Interviewer: The target is a SET domain-containing protein from Bacillariophyta, the diatoms, possibly just one domain of it.

Target sequence: MQDRSDEPQHIFPTHPAFLVPVEIKDADPVIYGETGHKGVFTTSDIPKGEKDIWVWTDRVIAIHHNELDAYIEKNFGNDSKMDIQIFLRQGFILPQSSPEEGEKQEDSSTKGKEDHYFYSNPTDAGRFTNHSNEPNIGMDGALRDISAGEELFMDYSFHSNPIWYQNICSKYDVLTEAQVVQESKK

Starting binder sequence: MRIEELSDMSNEDILRYLSENPDELVDNAIEQYLEETGGKPPTPDSILQMIFAALLRLAAKNKMDPDEQADLAAIYEIFLAVVREKLPQ

Folding the sequences together gives this model.
Amino acid sequence: MQDRSDEPQHIFPTHPAFLVPVEIKDADPVIYGETGHKGVFTTSDIPKGEKDIWVWTDRVIAIHHNELDAYIEKNFGNDSKMDIQIFLRQGFILPQSSPEEGEKQEDSSTKGKEDHYFYSNPTDAGRFTNHSNEPNIGMDGALRDISAGEELFMDYSFHSNPIWYQNICSKYDVLTEAQVVQESKK
Amino acid sequence: MRIEELSDMSNEDILRYLSENPDELVDNAIEQYLEETGGKPPTPDSILQMIFAALLRLAAKNKMDPDEQADLAAIYEIFLAVVREKLPQ
């Protein structure tokens, strides 16, 4: 794995993920605690049904769950706690496919050691898009009329929150996405 | 055939199959969604979430490189168009 400082710019796409005008700025500190947590805010009115708000253009880094600690130790220095926190906060875990464990590519000797990946999209502005149980955008565009100045939210409740991820987040004092969702309901 | 079942093929063959069979793969994703949710009505958003996740899991399992992932992102746009056609709002 390359040192973060040594990676060429051409490996990470620089294209904006949003097809509508947006601004990245501090999100509501009441929900997210300390200042510095970012959100995506539209600078124009977006009508309900507007398509193509966000596009997948960036490379996604997938790190096997057994390798995530080592990846962090290799790619972040001792004074990089805030960078580690941002990295963990902006990454995500996807649920495993539904087939029985015997239908996965792994043989039966690896039962209970399912392949889980931490996904990171470090160059895509979409990584700043926060979760809401009442989102205003989805994968298919605007779910309702959105006024200029509003923050854009997606529903990430389909993301997984496995124990291994909770443990790593706790190690670096990071609330998981599920914990942030739970706190916002209070 | 489901997207994640393609993992035994070479990455080149996977990308070709995805690009050449979007209607079949979307139909199968809708069918999978119905099975997993016990028949909840599919929406474009819910099907696209499932497809996006399946593509990412496939890319991770098959260790797709940056050029292959760029192709995958372009293929996702094909799936997006097909889902919108099959599940209009």

How does this minibinder sit?

Designer: It binds mainly through helices 4 and 5. The binder's L48, F52 and L56 lie across a largely hydrophobic target surface that includes W54, W56, F92, L94 and M139, while L72, A73 and Y76 gather around the target's W56. Polar contacts border this patch. All structures and binding effects here are computed estimates, untested by experiment.

Interviewer: Evaluate the effect of A53Y on the binder's affinity for the target.

Designer: Predicted affinity increases. Alanine at this helix 4 position reaches only the target's L94. Tyrosine keeps that contact, lies against F158 and hydrogen-bonds to H159, so its ring and polar tip both seem useful. A53Y enters the baseline, the best design so far.

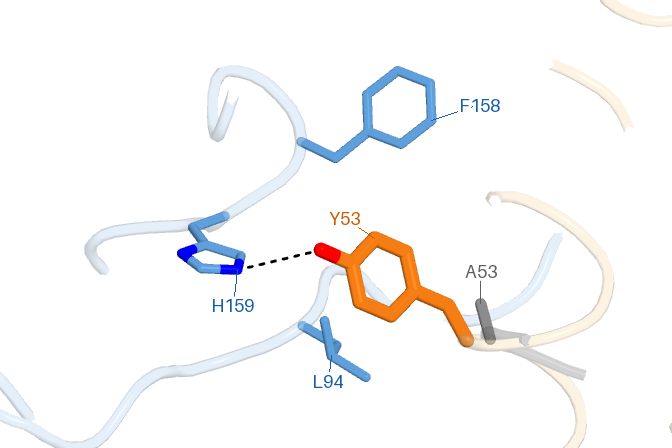
A53Y beside the target's L94, F158 and H159, with the old side chain gray, the new one orange and target residues blue. Dashes in these pictures mark polar contacts in a single prediction; only those that persist from model to model count as bonds in the text.

Interviewer: How does D67E alter the way the binder recognizes the target?

Designer: Modeled recognition is essentially unchanged. Neither acid makes a lasting target contact from this spot in helix 5. Elsewhere, the binder's E4 gains a hydrogen bond to the target's S97, without evident benefit. D67 stays.

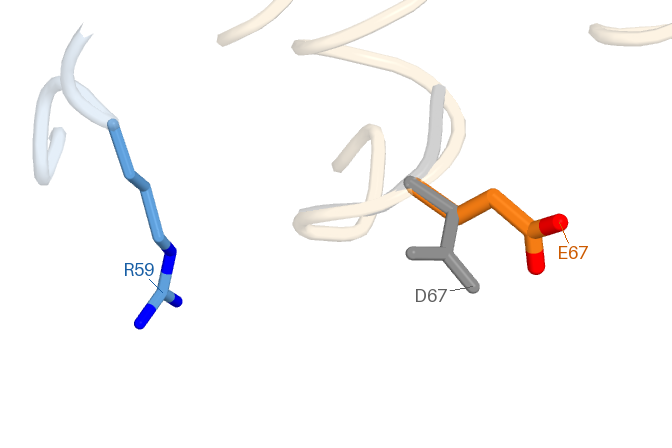
D67E, shown with the target's R59.

Interviewer: Would the R84W variant outcompete the baseline?

Designer: No, it is predicted to lose. Arginine in helix 5 forms a salt bridge with the target's D140 and rests against K51. Tryptophan still touches K51 and removes the like-charge pairing, but gives up the salt bridge, which apparently matters more. We keep R84.

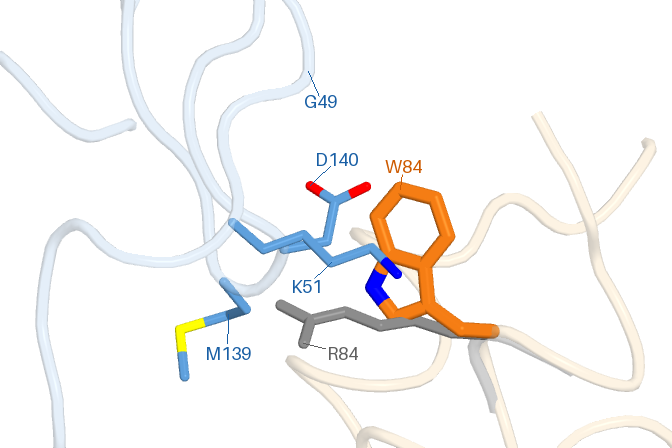
R84W among the target's G49, K51, M139 and D140.

Interviewer: What does Y76T do to affinity?

Designer: Predicted affinity falls sharply. The tyrosine on helix 5 sits against the target's W56, whereas the threonine variant has no reliable modeled placement. A short, branched side chain probably cannot replace that aromatic surface, and it also suits a helix less well. Y76 remains.

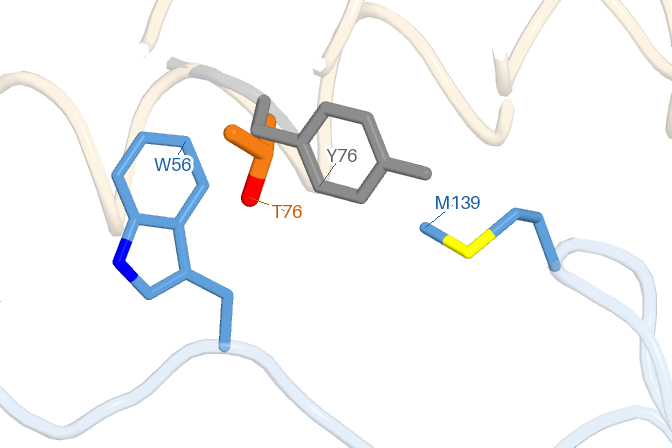
Y76T overlaid on the earlier design's pose, with the target's W56 and M139.

Interviewer: How does Q69D affect recognition?

Designer: It becomes much worse in the model. Glutamine reaches from helix 5 to hydrogen-bond with the backbone of the target's V60. Aspartate only grazes D58 and V60, and the binder shifts position. Being shorter, unable to donate a hydrogen bond and negative near another acid could all contribute. Q69 stays.

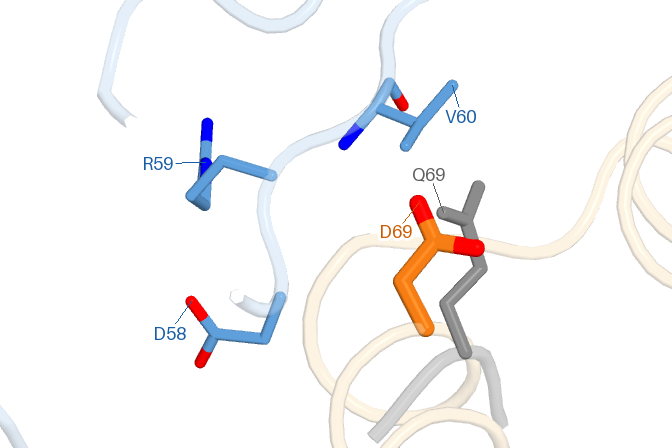
Q69D near the target's D58, R59 and V60.

Interviewer: Would A60L beat the baseline?

Designer: No, it is expected to lose by a wide margin. Alanine in helix 4 nestles against the target's Y117 and Y119. Leucine keeps Y119 but trades Y117 for I61 and A62. New contacts appear elsewhere too, so the contacts alone don't explain the loss, though the site may be too snug for leucine. We retain A60.

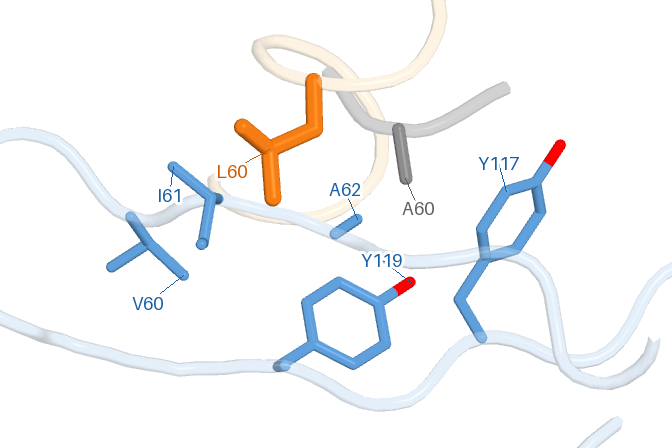
A60L with the target's V60, I61, A62, Y117 and Y119.

Interviewer: Evaluate the effect of L80K on affinity.

Designer: Computed affinity rises. Leucine in helix 5 hardly reaches the target's M139, while lysine forms a salt bridge with D52, so a positive charge seems a better match here. The binder also gains a hydrogen bond from Q49 to the target's D155 backbone, and packing of Y53 against H159 and Q69 against R59. K80 joins Y53 in the baseline.

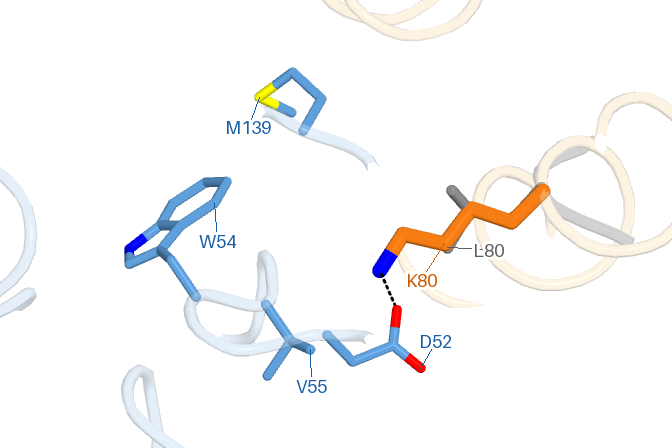
L80K beside the target's D52, W54, V55 and M139.

Interviewer: How does S46T alter recognition?

Designer: The prediction shows no real change. Neither serine nor threonine holds on to the target from this helix 4 position. The binder's Y53 loses its contact with the target's F158, at no discernible cost. S46 stays.

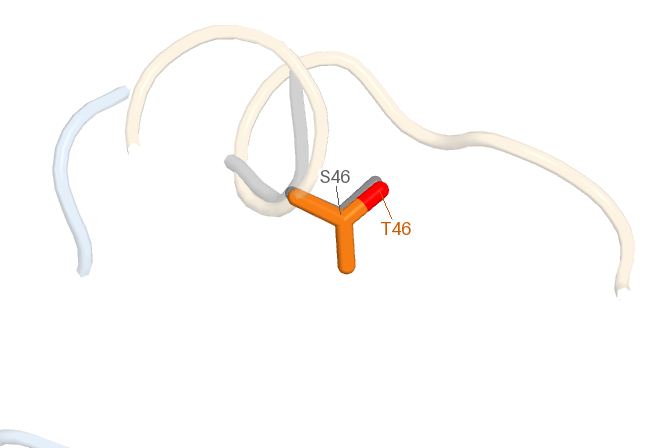
S46T, with no target residue near enough to be drawn.

Interviewer: Would a variant with both Y53S and K80E outcompete the baseline?

Designer: No, it is predicted to fall far behind, and the model cannot place it with confidence. Serine removes the ring that meets the target's L94, F158 and H159. Glutamate puts a negative charge where lysine pairs with the target's D52. Either could hurt, and this step cannot separate them. Neither is kept.

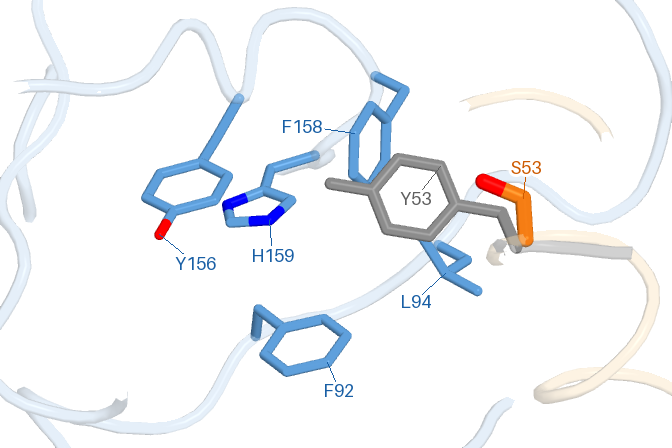
Y53S with the target's F92, L94, Y156, F158 and H159.

Interviewer: What do M50R and R57Q together do to affinity?

Designer: Predicted affinity increases. Both lie in helix 4. Position 50 has no persistent target contact as methionine or arginine. At 57, glutamine does what arginine does, touching the target's L94 and hydrogen-bonding to the P95 backbone. The binder's Q69 loses its packing against the target's R59. These contacts don't explain the gain, and neither substitution can take sole credit. Both enter the baseline.

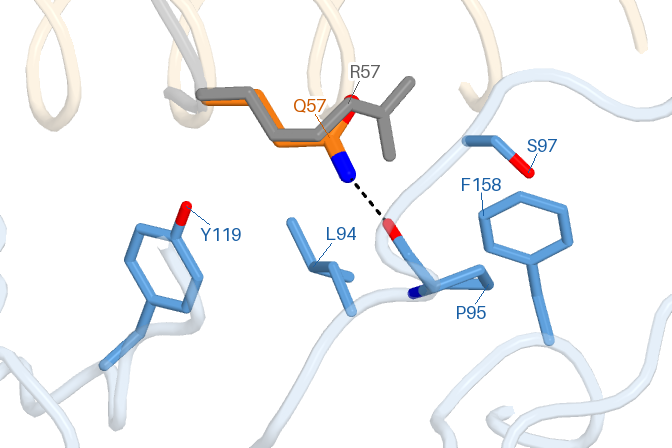
R57Q near the target's L94, P95, S97, Y119 and F158.

Interviewer: How does L48F combined with Q57N alter recognition?

Designer: Modeled recognition worsens. At 48 in helix 4, phenylalanine meets the target's M139 and D140, as leucine does. The shorter asparagine at 57 gives up L94 and the P95 backbone, hydrogen-bonding to the target's Y119 instead. Lost reach or added bulk could be responsible, and a new bond from the binder's D45 to the target's D140 backbone doesn't compensate. The baseline stands.

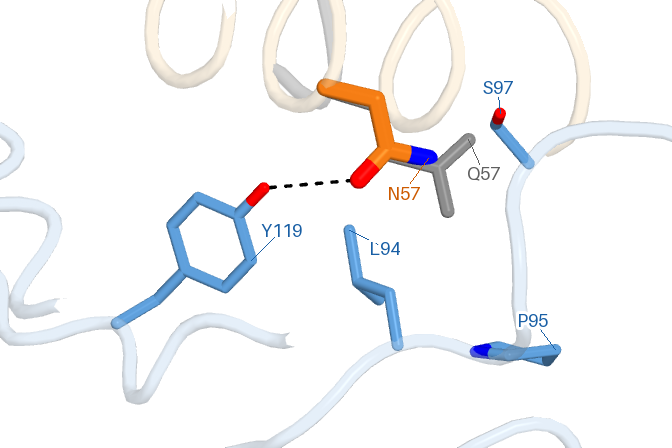
Q57N with the target's L94, P95, S97 and Y119.

Interviewer: Would L48V outcompete the baseline?

Designer: No, it would plausibly lose, going by the prediction. Valine keeps the target's M139 but no longer reaches D140. The binder's D45 gains a bond to the D140 backbone, but Q49 loses its bond to D155 and Y76 its contact with M139. Valine seems too short to fill the site, so L48 stays.

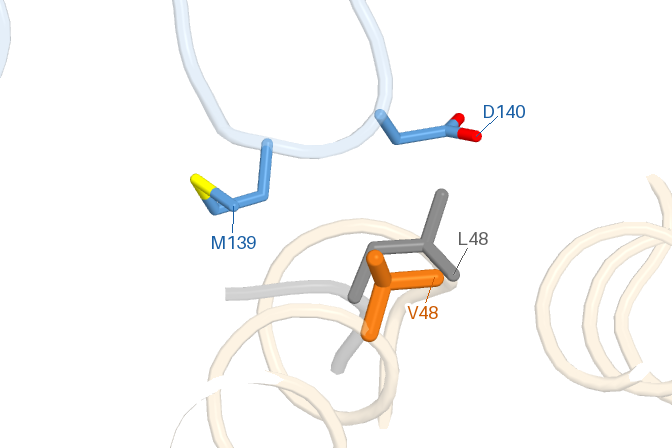
L48V beside the target's M139 and D140.

Interviewer: Evaluate the effect of D45V on affinity.

Designer: Predicted affinity drops steeply. Aspartate in helix 4 sits against the target's G138 and L143 and hydrogen-bonds to the M139 backbone. Valine's side chain cannot make that bond and only skims M139, D140 and L143. The binder's R84 also loses its bond to the D140 backbone. D45 looks like a polar anchor for this loop, and it remains.

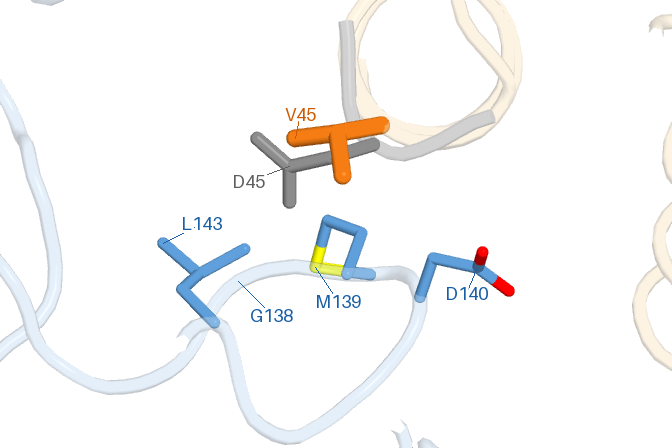
D45V among the target's G138, M139, D140 and L143.

Interviewer: How does L48Y change recognition?

Designer: Modeled recognition deteriorates greatly. Tyrosine retains leucine's contacts with the target's M139 and D140 and adds a hydrogen bond to D140, while the binder's K80 gains contacts with both. But the binder's P44 comes away from D140, Q49 from D155 and P66 from R59. I infer that accommodating the ring disturbs the wider fit. We keep leucine.

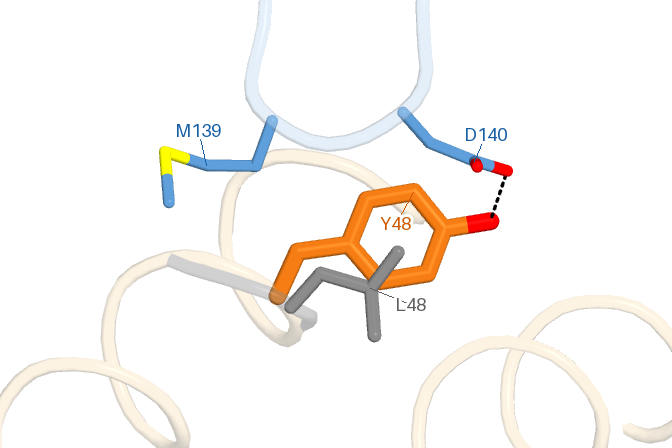
L48Y next to the target's M139 and D140.

Interviewer: Would L48I together with A73W outcompete the baseline?

Designer: No, it is predicted to do far worse, with no dependable binding arrangement. Isoleucine changes the branching where leucine meets the target's M139 and D140. Tryptophan adds great bulk in helix 5, where alanine lies against the target's W56. Crowding is plausible, but neither substitution is isolated. Both are dropped.

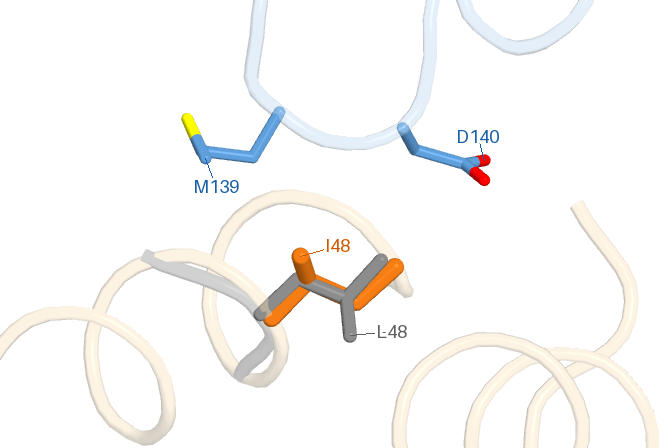
L48I superimposed on the earlier design's pose, with the target's M139 and D140.

Interviewer: What is the effect of K61V on affinity?

Designer: None is discernible in the prediction. Lysine and valine alike only brush the target's Y117 from helix 4. The binder's L56 gains contact with the target's Y119, to no clear advantage. K61 stays.

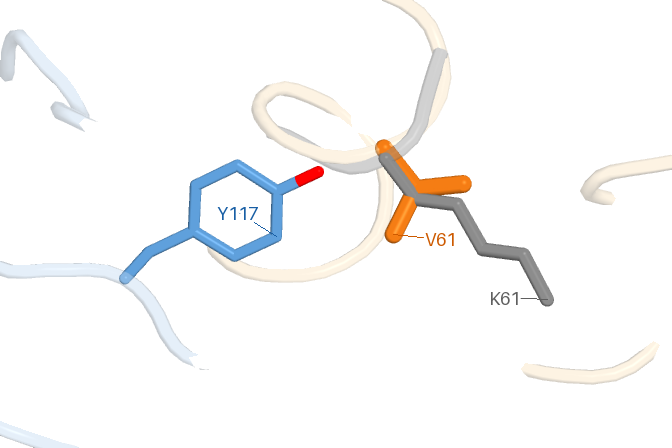
K61V near the target's Y117.

Interviewer: Where does that leave the design?

Designer: The best design carries M50R, A53Y, R57Q and L80K. It is predicted to bind far better than the start, with a confidently modeled interface.

Final binder sequence: MRIEELSDMSNEDILRYLSENPDELVDNAIEQYLEETGGKPPTPDSILQRIFYALLQLAAKNKMDPDEQADLAAIYEIFKAVVREKLPQ

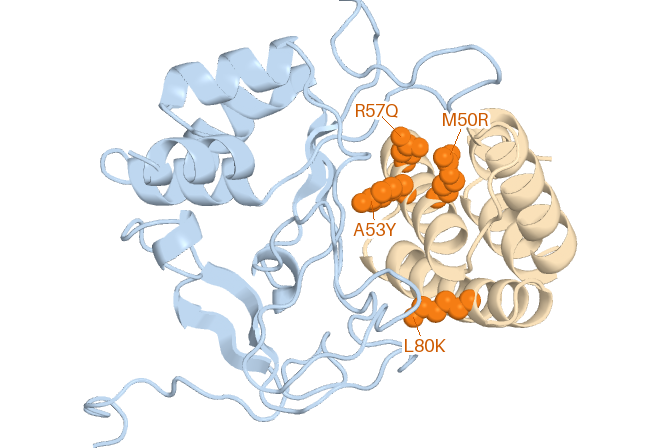
The whole final complex, with the target pale blue, the binder pale orange and side chains that differ from the start as orange spheres.

Interviewer: What does this target want from a binder?

Designer: The predictions favor a closely fitted hydrophobic center. The binder's F52, L55, L56, L72, A73 and Y76 surround the target's W56, though of these only Y76 is changed on its own, and its ring appears important. Position 53 favors tyrosine, reaching the target's L94, F158 and H159. Position 48 prefers leucine to smaller valine or larger tyrosine, and 60 prefers alanine to leucine.

Around that center, the models favor side chains that can hydrogen-bond to the target's backbone: D45 to M139, Q57 to P95 and Q69 to V60. They also favor positive charges at binder positions 80 and 84, facing the target's D52 and D140. The substitutions tried at 46, 61 and 67 make little predicted difference. Avoid shortening or removing the polar anchors, giving up those positive charges, or forcing bulk into snug sites, even when it adds contacts.